# Mutating a helical minibinder against CheD

The target, the probable chemoreceptor glutamine deamidase CheD from the Telluria group: MSDAKPIDIFLMPGDYFVGDERYRVRTLLGSCVSITLWHPALRIGAMSHFLLPGHGRRKNDRPADKPGMYGVDAMELMIEGMARHGVPLMQCQGKIFGGGAMFPRSEKVRDIGTQNGDCARSMLQQYGIHVVSESLYGEGHRQLIFTIRNGEVLSRQVPPDSAQERWSNAGRRAKA

The starting 63-residue minibinder: MEDVVISAEQIRKLIVMIIKIMNDDDDDDDDDDDDEEEKEELLLPLLDSLYAFIEFHKIQKLQ

Structure prediction before any mutation:
């Protein structure tokens, strides 16, 4: 394998990526979820950054919608991309990240993160893809770096600290 | 390879996504209650992401 520096891709919410060992894919997750797929022998991988599990009643053809905003769509797009690279899905390793709570007091935000994480688990189980690791839920955003050459996903969760503390202290400061 | 780098351009793109969703004029025949709930559900993870992007961008500038 080449020692050349990887090509960095930053994955925005609602985007997906499929590529070979030249690429390194980065993203930040709040309540969104990323699924990674990786084929160990071919060294081809895919990554998503979806916001909600499914469409509900909205159609994913509006101008503001991105291709992978919904988990069901993002999963199909990753599978199609892996198939175009000749990758047998059953030989892939899956990993799941995200579903965190940036605003822990918001029940709606916590619910969305939980729904997204549960959706990712369910979809990978449905497709029979082996999940080799997970880092889901908790408080704070996650930084992810997926290096396709070796399949490694570095994940770091950062607590939601200064803005939350300032709001709490502002209530106390008004009394002090 | 150190940290994920977030630029002002990425933050702007995320804000544009949020604005487009807020301004989405839905003229479908579907139930209006479901459309409003879906907009709220879609906006929350985007606002989550926006907060994460802004906070991380600030940390990078303090370096």
């Amino acid at each position: 394998m080449s020692d050349a520096k990887p090509i960095d891709i930053f994955l925005m919410p609602g985007d997906y990526f499929v590529g070979d060992e030249r690429y390194r894919v980065r993203t930040l997750l709040g309540s969104c979820v990323s699924i990674t797929l990786w084929h160990p022998a071919l060294r081809i991988g895919a990554m998503s950054h979806f916001l909600l599990p499914g469409h509900g009643r909205r159609k994913n053809d509006r101008p503001a919608d991105k291709p992978g905003m919904y988990g069901v769509d993002a999963m199909e797009l990753m599978i199609e991309g892996m198939a175009r690279h000749g990758v047998p899905l059953m030989q892939c390793q899956g990993k799941i990240f995200g579903g965190g709570a940036m605003f822990p007091r918001s029940e709606k935000v916590r619910d969305i993160g939980t729904q997204n994480g549960d959706c990712a688990r369910s979809m990978l189980q449905q497709y029979g893809i082996h999940v080799v690791s997970e880092s889901l839920y908790g408080e704070g955003h996650r930084q992810l770096i997926f290096t396709i050459r070796n399949g490694e996903v570095l994940s770091r969760q950062v607590p939601p600290d200064s803005a939350q503390e300032r709001w709490s202290n502002a209530g106390r400061r008004a009394k002090a | 390879m150190e940290d994920v780098v977030i630029s002002a351009e990425q933050i702007r793109k995320l804000i544009v996504m949020i604005i487009k969703i807020m301004n989405d004029d839905d003229d479908d025949d579907d139930d209006d209650d479901d459309d409003e709930e879906e907009k709220e559900e879609l906006l929350l993870p985007l606002l989550d992401s926006l907060y994460a992007f802004i906070e991380f961008h600030k940390i990078q500038k303090l370096q």

The site on the target ran from a hydrophobic patch of Phe10, Met12, Pro13 and Leu28, past Ser31 and Met102, to Leu51, Leu52 and Met69, with a helix bearing Lys108, Val109 and Ile112 alongside. The binder met it with two helices. All structures and binding effects here are model predictions, and experiments might show otherwise. Each design was compared with the best so far, the parent sequence.

## 1. D34A and L44D

Binder Asp34 formed a salt bridge with target Arg57, and Leu44 lay against target Lys108 and Ile112. With both mutated, the predicted grip was about as tight as before, and neither mutation was kept. Ala34 lost its bridge, while Asp44 made one with Lys108, so the two may have offset each other.

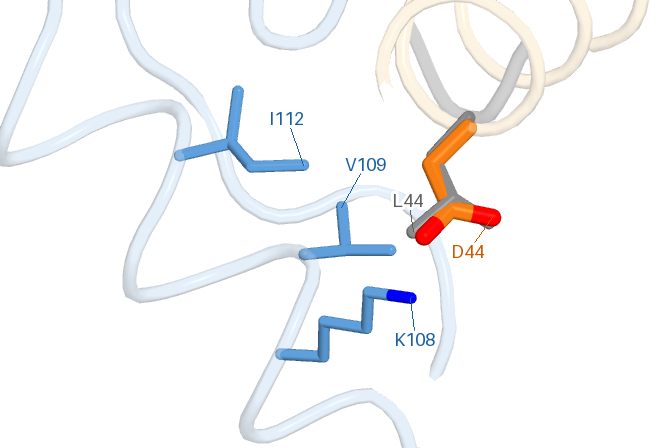
L44D beside target Lys108, Val109 and Ile112, with the old side chain gray, the new one orange and target residues blue. Throughout, dashed lines are the polar contacts of just the one model drawn; the discussion ignores those that don't recur across predictions.

## 2. K20G and K39R

Neither binder lysine had a steady target contact. The computed outcome was no change, and the parent stayed. The replacements made no lasting contact either.

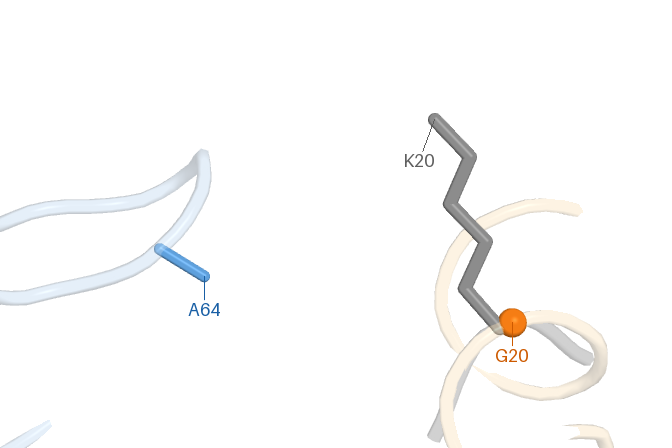
K20G near target Ala64.

## 3. E2F and I21T

On the binder's first helix, Glu2 grazed target Ile145 and Ile21 grazed target Met69. The model suggested that recognition was unaffected, so both mutations were dropped. Thr21 lost contact, and Phe2 spread over target Gln143, Ile145, Leu154 and Arg156, to no evident benefit.

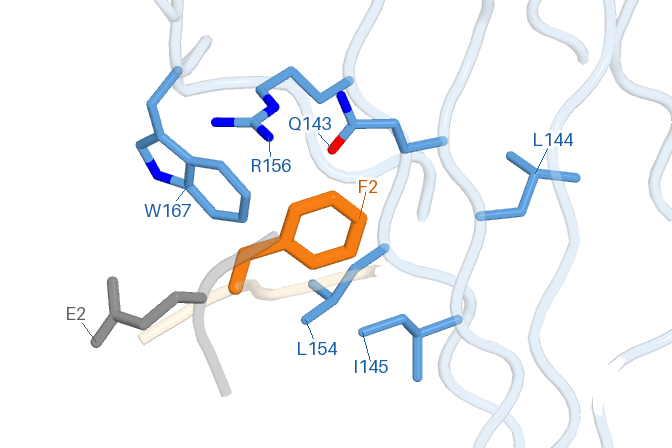
E2F near target Gln143, Ile145, Leu154 and Arg156, with the old binder overlaid on the new pose.

## 4. K20M and L42A

Binder Lys20 was free of the target, whereas Leu42, on the second helix, nestled against target Leu51, Leu52 and Met69. This design was predicted to underperform the parent and was discarded. Met20 stayed free, and Ala42 scarcely reached those three residues, making uncompensated loss of packing the likelier cause.

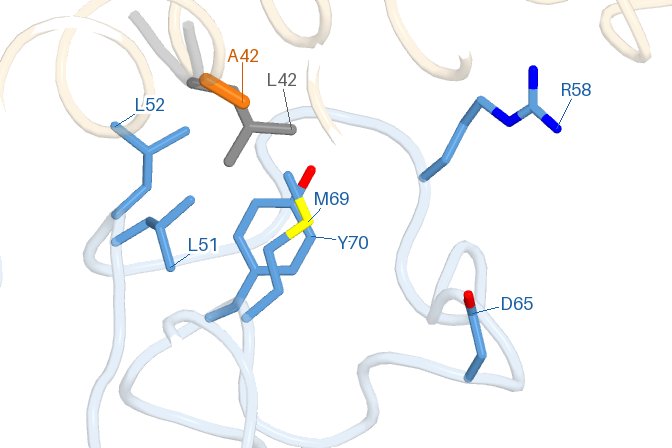
L42A facing target Leu51, Leu52 and Met69.

## 5. M1W and D28Q

Binder Met1 brushed target Ile145 and Leu154, and loop residue Asp28 had no steady partner. The modelled grip was about the same, and the parent stood. Trp1 covered target Ile145 and Leu154 through Arg156, but extra bulk at the N-terminus again seemed to buy little.

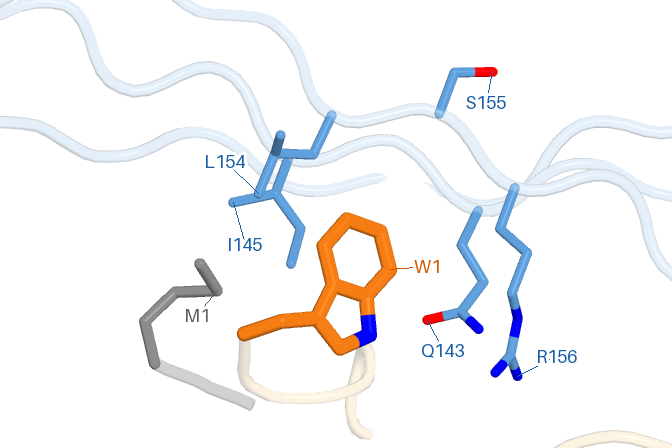
M1W by target Ile145, Leu154, Ser155 and Arg156, with the old binder overlaid on the new pose.

## 6. K13R and I21L

Binder Lys13 and Ile21 only skimmed target Met12 and Met69, respectively. Predicted binding did not change, and neither mutation was retained. Arg13 remained marginal and Leu21 lost contact, as might be expected of conservative swaps at the rim.

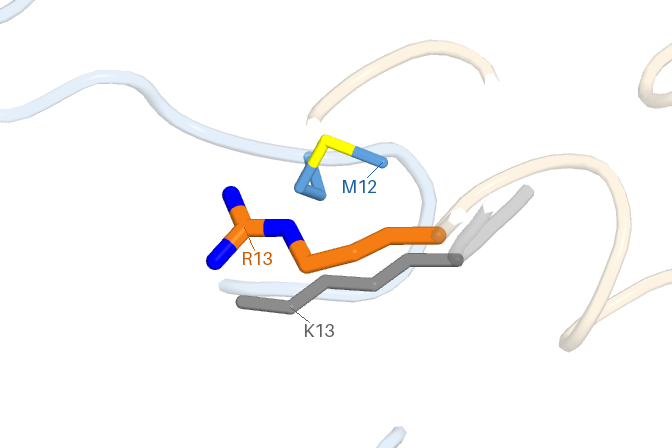
K13R beside target Met12.

## 7. K13A and L42K

These mutations replaced binder Lys13, at the fringe of target Met12, and Leu42, against target Leu51, Leu52 and Met69. The model saw no effect on recognition, and the parent remained. Lys42 kept the Met69 contact and bridged to target Asp65, despite the like charge of target Arg62 nearby. Its long chain and salt bridge may have compensated as alanine could not.

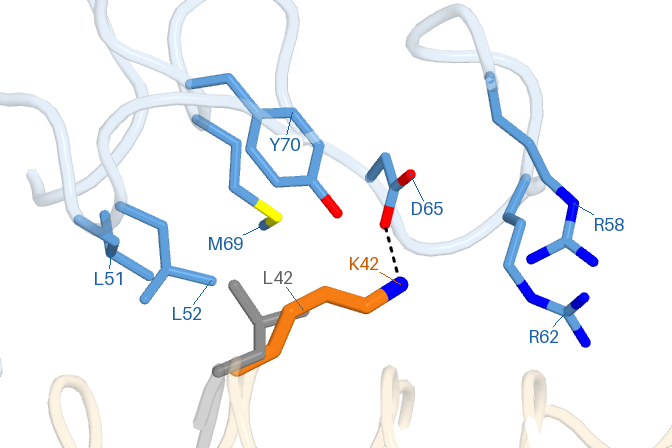
L42K among target Leu51, Leu52, Arg62, Asp65 and Met69.

## 8. D35Q and F53D

Binder Asp35 lightly touched target Arg62, while Phe53 rested on target Phe10, Met12, Pro13 and Leu28. The pair was predicted to fall short of the parent and was rejected. Gln35 lost contact, and Asp53 merely grazed Leu28. Trading an aromatic ring for a carboxylate on a hydrophobic patch probably did the damage.

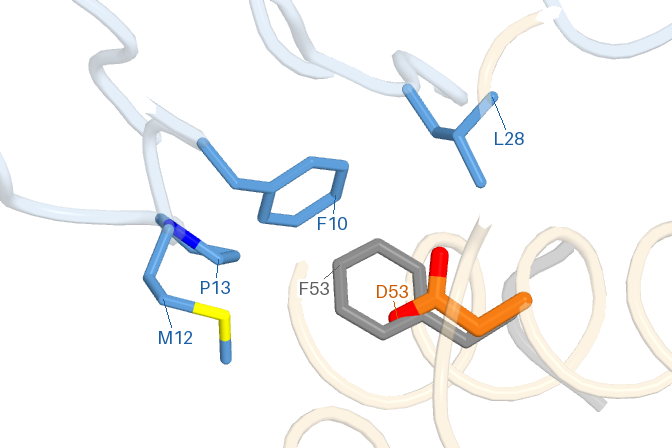
F53D facing target Phe10, Met12, Pro13 and Leu28.

## 9. L14H and D24P

Binder Leu14 sat on target Pro13, and Asp24 paired with target Arg62. The computed grip was about equal to the parent's, and neither mutation went forward. Pro24 gave up the salt bridge, while His14 lay against both Met12 and Pro13 of the target, suggesting that a largely neutral ring could stand in for leucine.

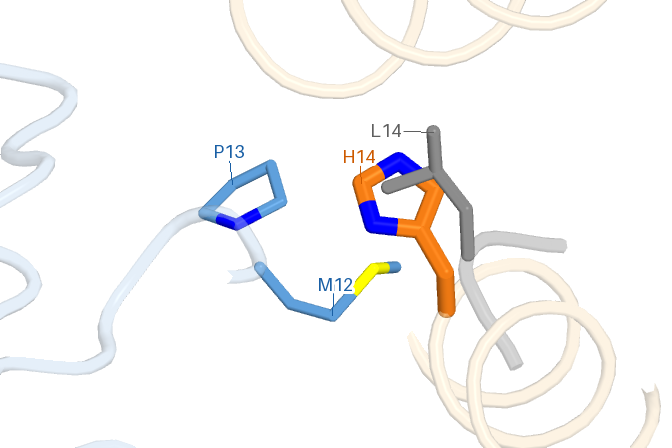
L14H beside target Met12 and Pro13.

## 10. M17Q and D48R

Binder Met17 leaned on target Lys66. Asp48 touched target Met102 and hydrogen-bonded to target Ser31, including its backbone. Predicted binding declined, and the parent was kept. Gln17 added a hydrogen bond to the target's Pro13 backbone, but Arg48, lying against target Met102 and Phe103, lost the Ser31 bonds. That site probably prefers a compact acceptor.

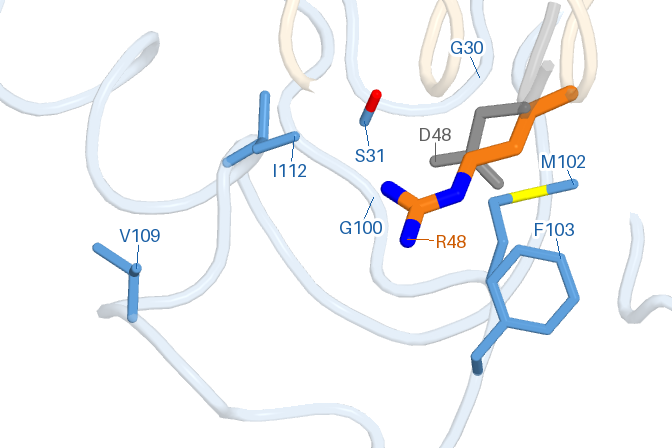
D48R near target Ser31, Met102 and Phe103.

## 11. Q10R and P45A

Binder Gln10 lay across target Phe10 and Met12, and Pro45, within the second helix, touched target Leu51, Leu52 and Ile112. The model suggested enhanced recognition, and this became the parent sequence.

Arg10 kept the same partners, and Ala45 retained only Leu51. Binder Asp48 traded one Ser31 hydrogen bond for one to the target's Met102 backbone, and binder Glu55 also reached Met102. Removing proline may have let the helix settle better, though neither mutation was tested alone.

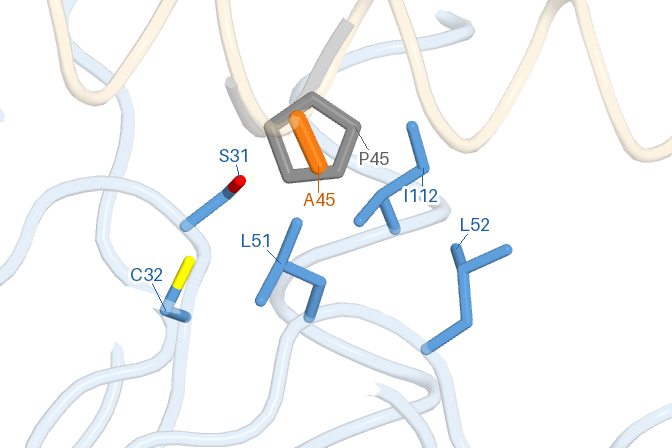
P45A near target Leu51, Leu52 and Ile112.

## 12. E38R and Y51Q

Binder Glu38 contacted target His55, Arg58 and Tyr70, hydrogen-bonding to the last, and Tyr51 lay on target Met102 and Phe103. The design was predicted to outbind the parent and replaced it, carrying all four mutations forward.

Arg38 only brushed target Leu52, His55 and Gly56, while Gln51 kept the tyrosine's partners. Binder Leu14 gained target Met12, and Asp48 gained target Val109. These modest shifts do not clearly explain the gain.

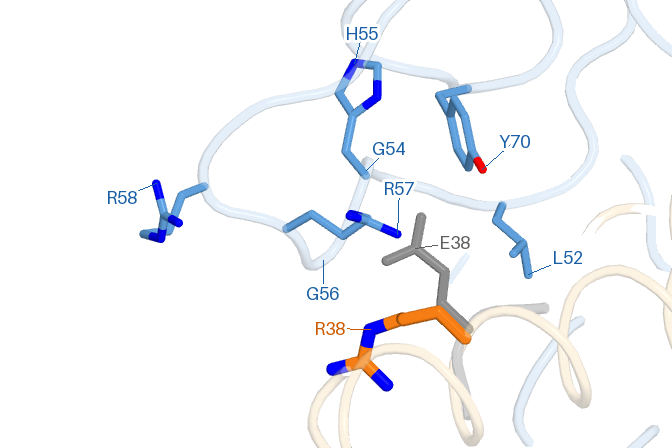
E38R near target His55, Arg58 and Tyr70.

## 13. M1N and D48I

Binder Met1 now had no steady contact, while Asp48 hydrogen-bonded to the target backbone at Ser31 and Met102. The modelled grip loosened, and both mutations were dropped. Asn1 stayed free. Ile48 touched target Gly30, Ser31, Met102, Phe103 and Val109 but could not accept those hydrogen bonds. As with arginine, their loss seemed to matter more than added packing.

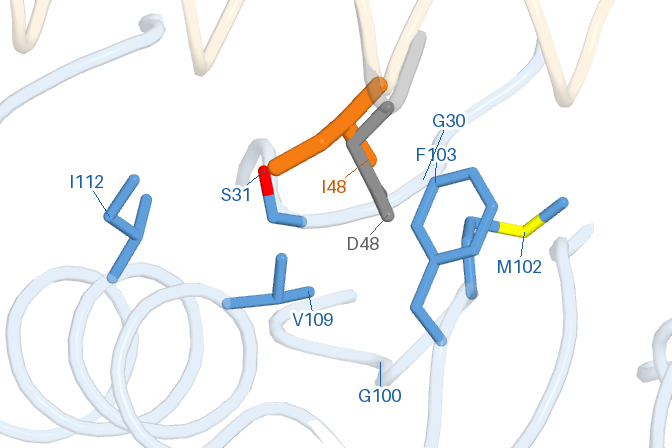
D48I among target Gly30, Ser31, Met102, Phe103 and Val109.

## 14. E41L and E55R

Binder Glu41 touched target Leu52. Glu55 lay against target Met102, Pro160 and Asp161, hydrogen-bonding to the Asp161 backbone despite their like charges. The predicted outcome was a decline, so the parent stood. Leu41 added target Lys108 and Ile112, but binder Leu44 lost Ile112. Arg55 kept only a hydrogen bond to the target's Pro159 backbone. Either mutation could have been responsible.

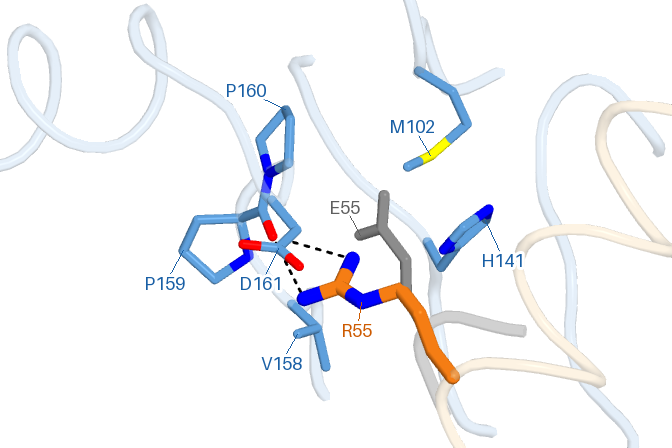
E55R near target Met102, Pro159, Pro160 and Asp161.

## 15. M17N and E55R

Binder Met17 rested on target Lys66, and Glu55 on target Met102, Pro160 and Asp161. The model suggested severely hindered recognition, and the design was discarded. Asn17 scarcely reached Lys66. Arg55 held the glutamate's partners this time, but binder Lys58 lost its salt bridge to Asp161. Reversing the charge at 55 had brought no predicted benefit in either pairing, though its own cost was never isolated.

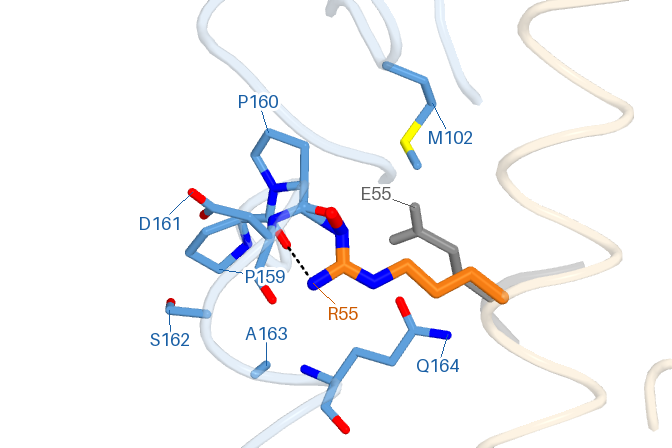
E55R beside target Met102, Pro160 and Asp161.

## 16. E41L and A52I

Binder Glu41 contacted target Leu52, and Ala52 fitted against target Met102 and His141. In the model this design underperformed the parent, which was retained. Leu41 added target Ile112 and Ile52 added target Leu28, yet binder Asp48 lost its hold on Met102. The bulkier isoleucine may have nudged the helix, although that hydrogen bond also vanished in the other E41L design.

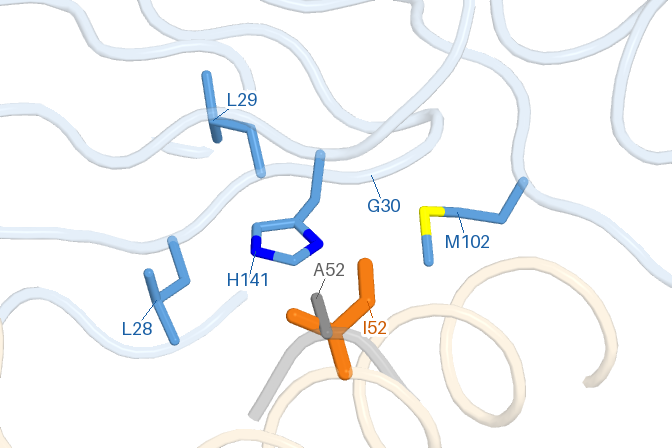
A52I among target Leu28, Met102 and His141.

## 17. R10I and L14D

Binder Arg10 covered target Phe10 and Met12, and Leu14 covered target Met12 and Pro13. The predicted grip was far looser, and neither mutation survived. Ile10 kept only Met12, Asp14 lost steady contact, and binder Phe53 slipped off Met12. A carboxylate probably suited this nonpolar patch poorly, though R10I may have contributed.

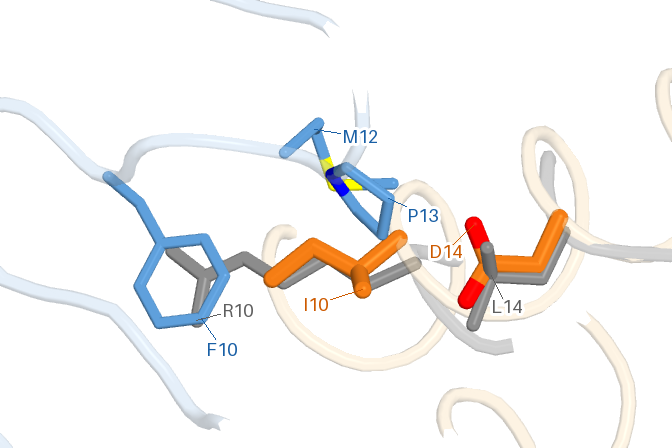
L14D and R10I by target Phe10, Met12 and Pro13.

## 18. L14R and K58R

Binder Leu14 sat on target Met12 and Pro13, and Lys58 paired with target Asp161. Predicted binding declined sharply, and the parent stayed. Arg14 kept both contacts, bonded to the Pro13 backbone and bridged to target Asp15. However, Arg58 lost its bridge, and binder Glu55 lost its hydrogen bond to Asp161. Either a charge on the hydrophobic patch or the loosened Asp161 contacts could account for the drop.

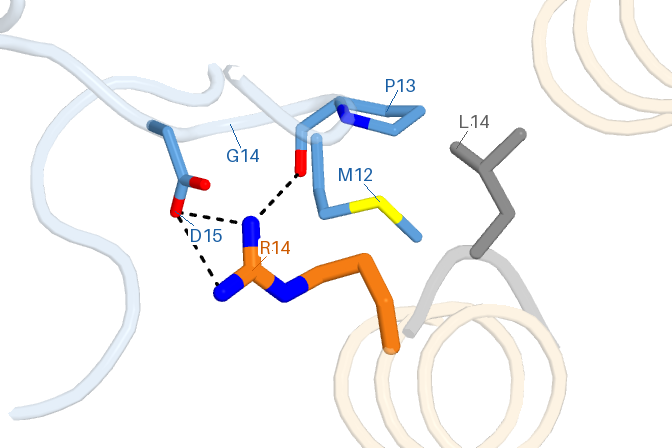
L14R near target Met12, Pro13 and Asp15, with the old binder overlaid on the new pose.

## What the target wants from a binder

The best sequence was design 12, carrying Q10R, E38R, P45A and Y51Q: MEDVVISAERIRKLIVMIIKIMNDDDDDDDDDDDDEERKEELLLALLDSLQAFIEFHKIQKLQ

It was predicted to bind far better than the starting design, with a confidently modelled interface.

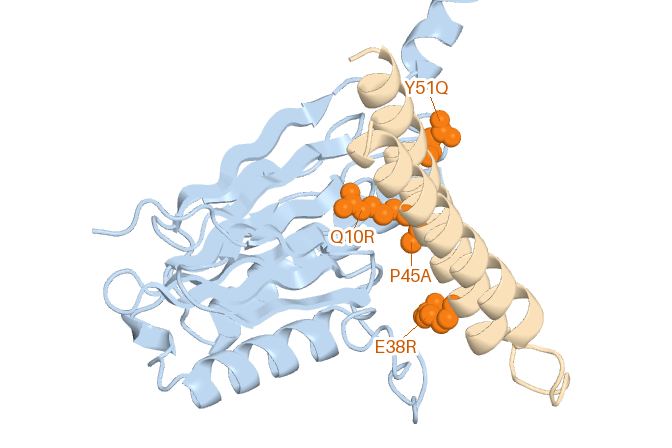
The final complex, with the target pale blue, the binder pale orange and the mutated side chains as orange spheres.

Although mutations always came in pairs, the predictions favored uncharged packing on the target's Phe10, Met12, Pro13 and Leu28, supplied by binder Phe53, Phe56 and Leu14, with histidine tolerated at 14 and Arg10 alongside. They favored aspartate at binder position 48, accepting hydrogen bonds from the target backbone at Ser31 and Met102. Position 42 did best with a long side chain reaching target Met69, and positions 45 and 52 with alanine. Binder Met17 against target Lys66, and Glu55 and Lys58 beside target Asp161, appeared worth keeping.

The predictions argued against a charge at binder position 14, aspartate at 53, alanine at 42, arginine or isoleucine at 48, and, less certainly, leucine at 41 or arginine at 55. Larger side chains at the N-terminus added contacts without improving predicted binding.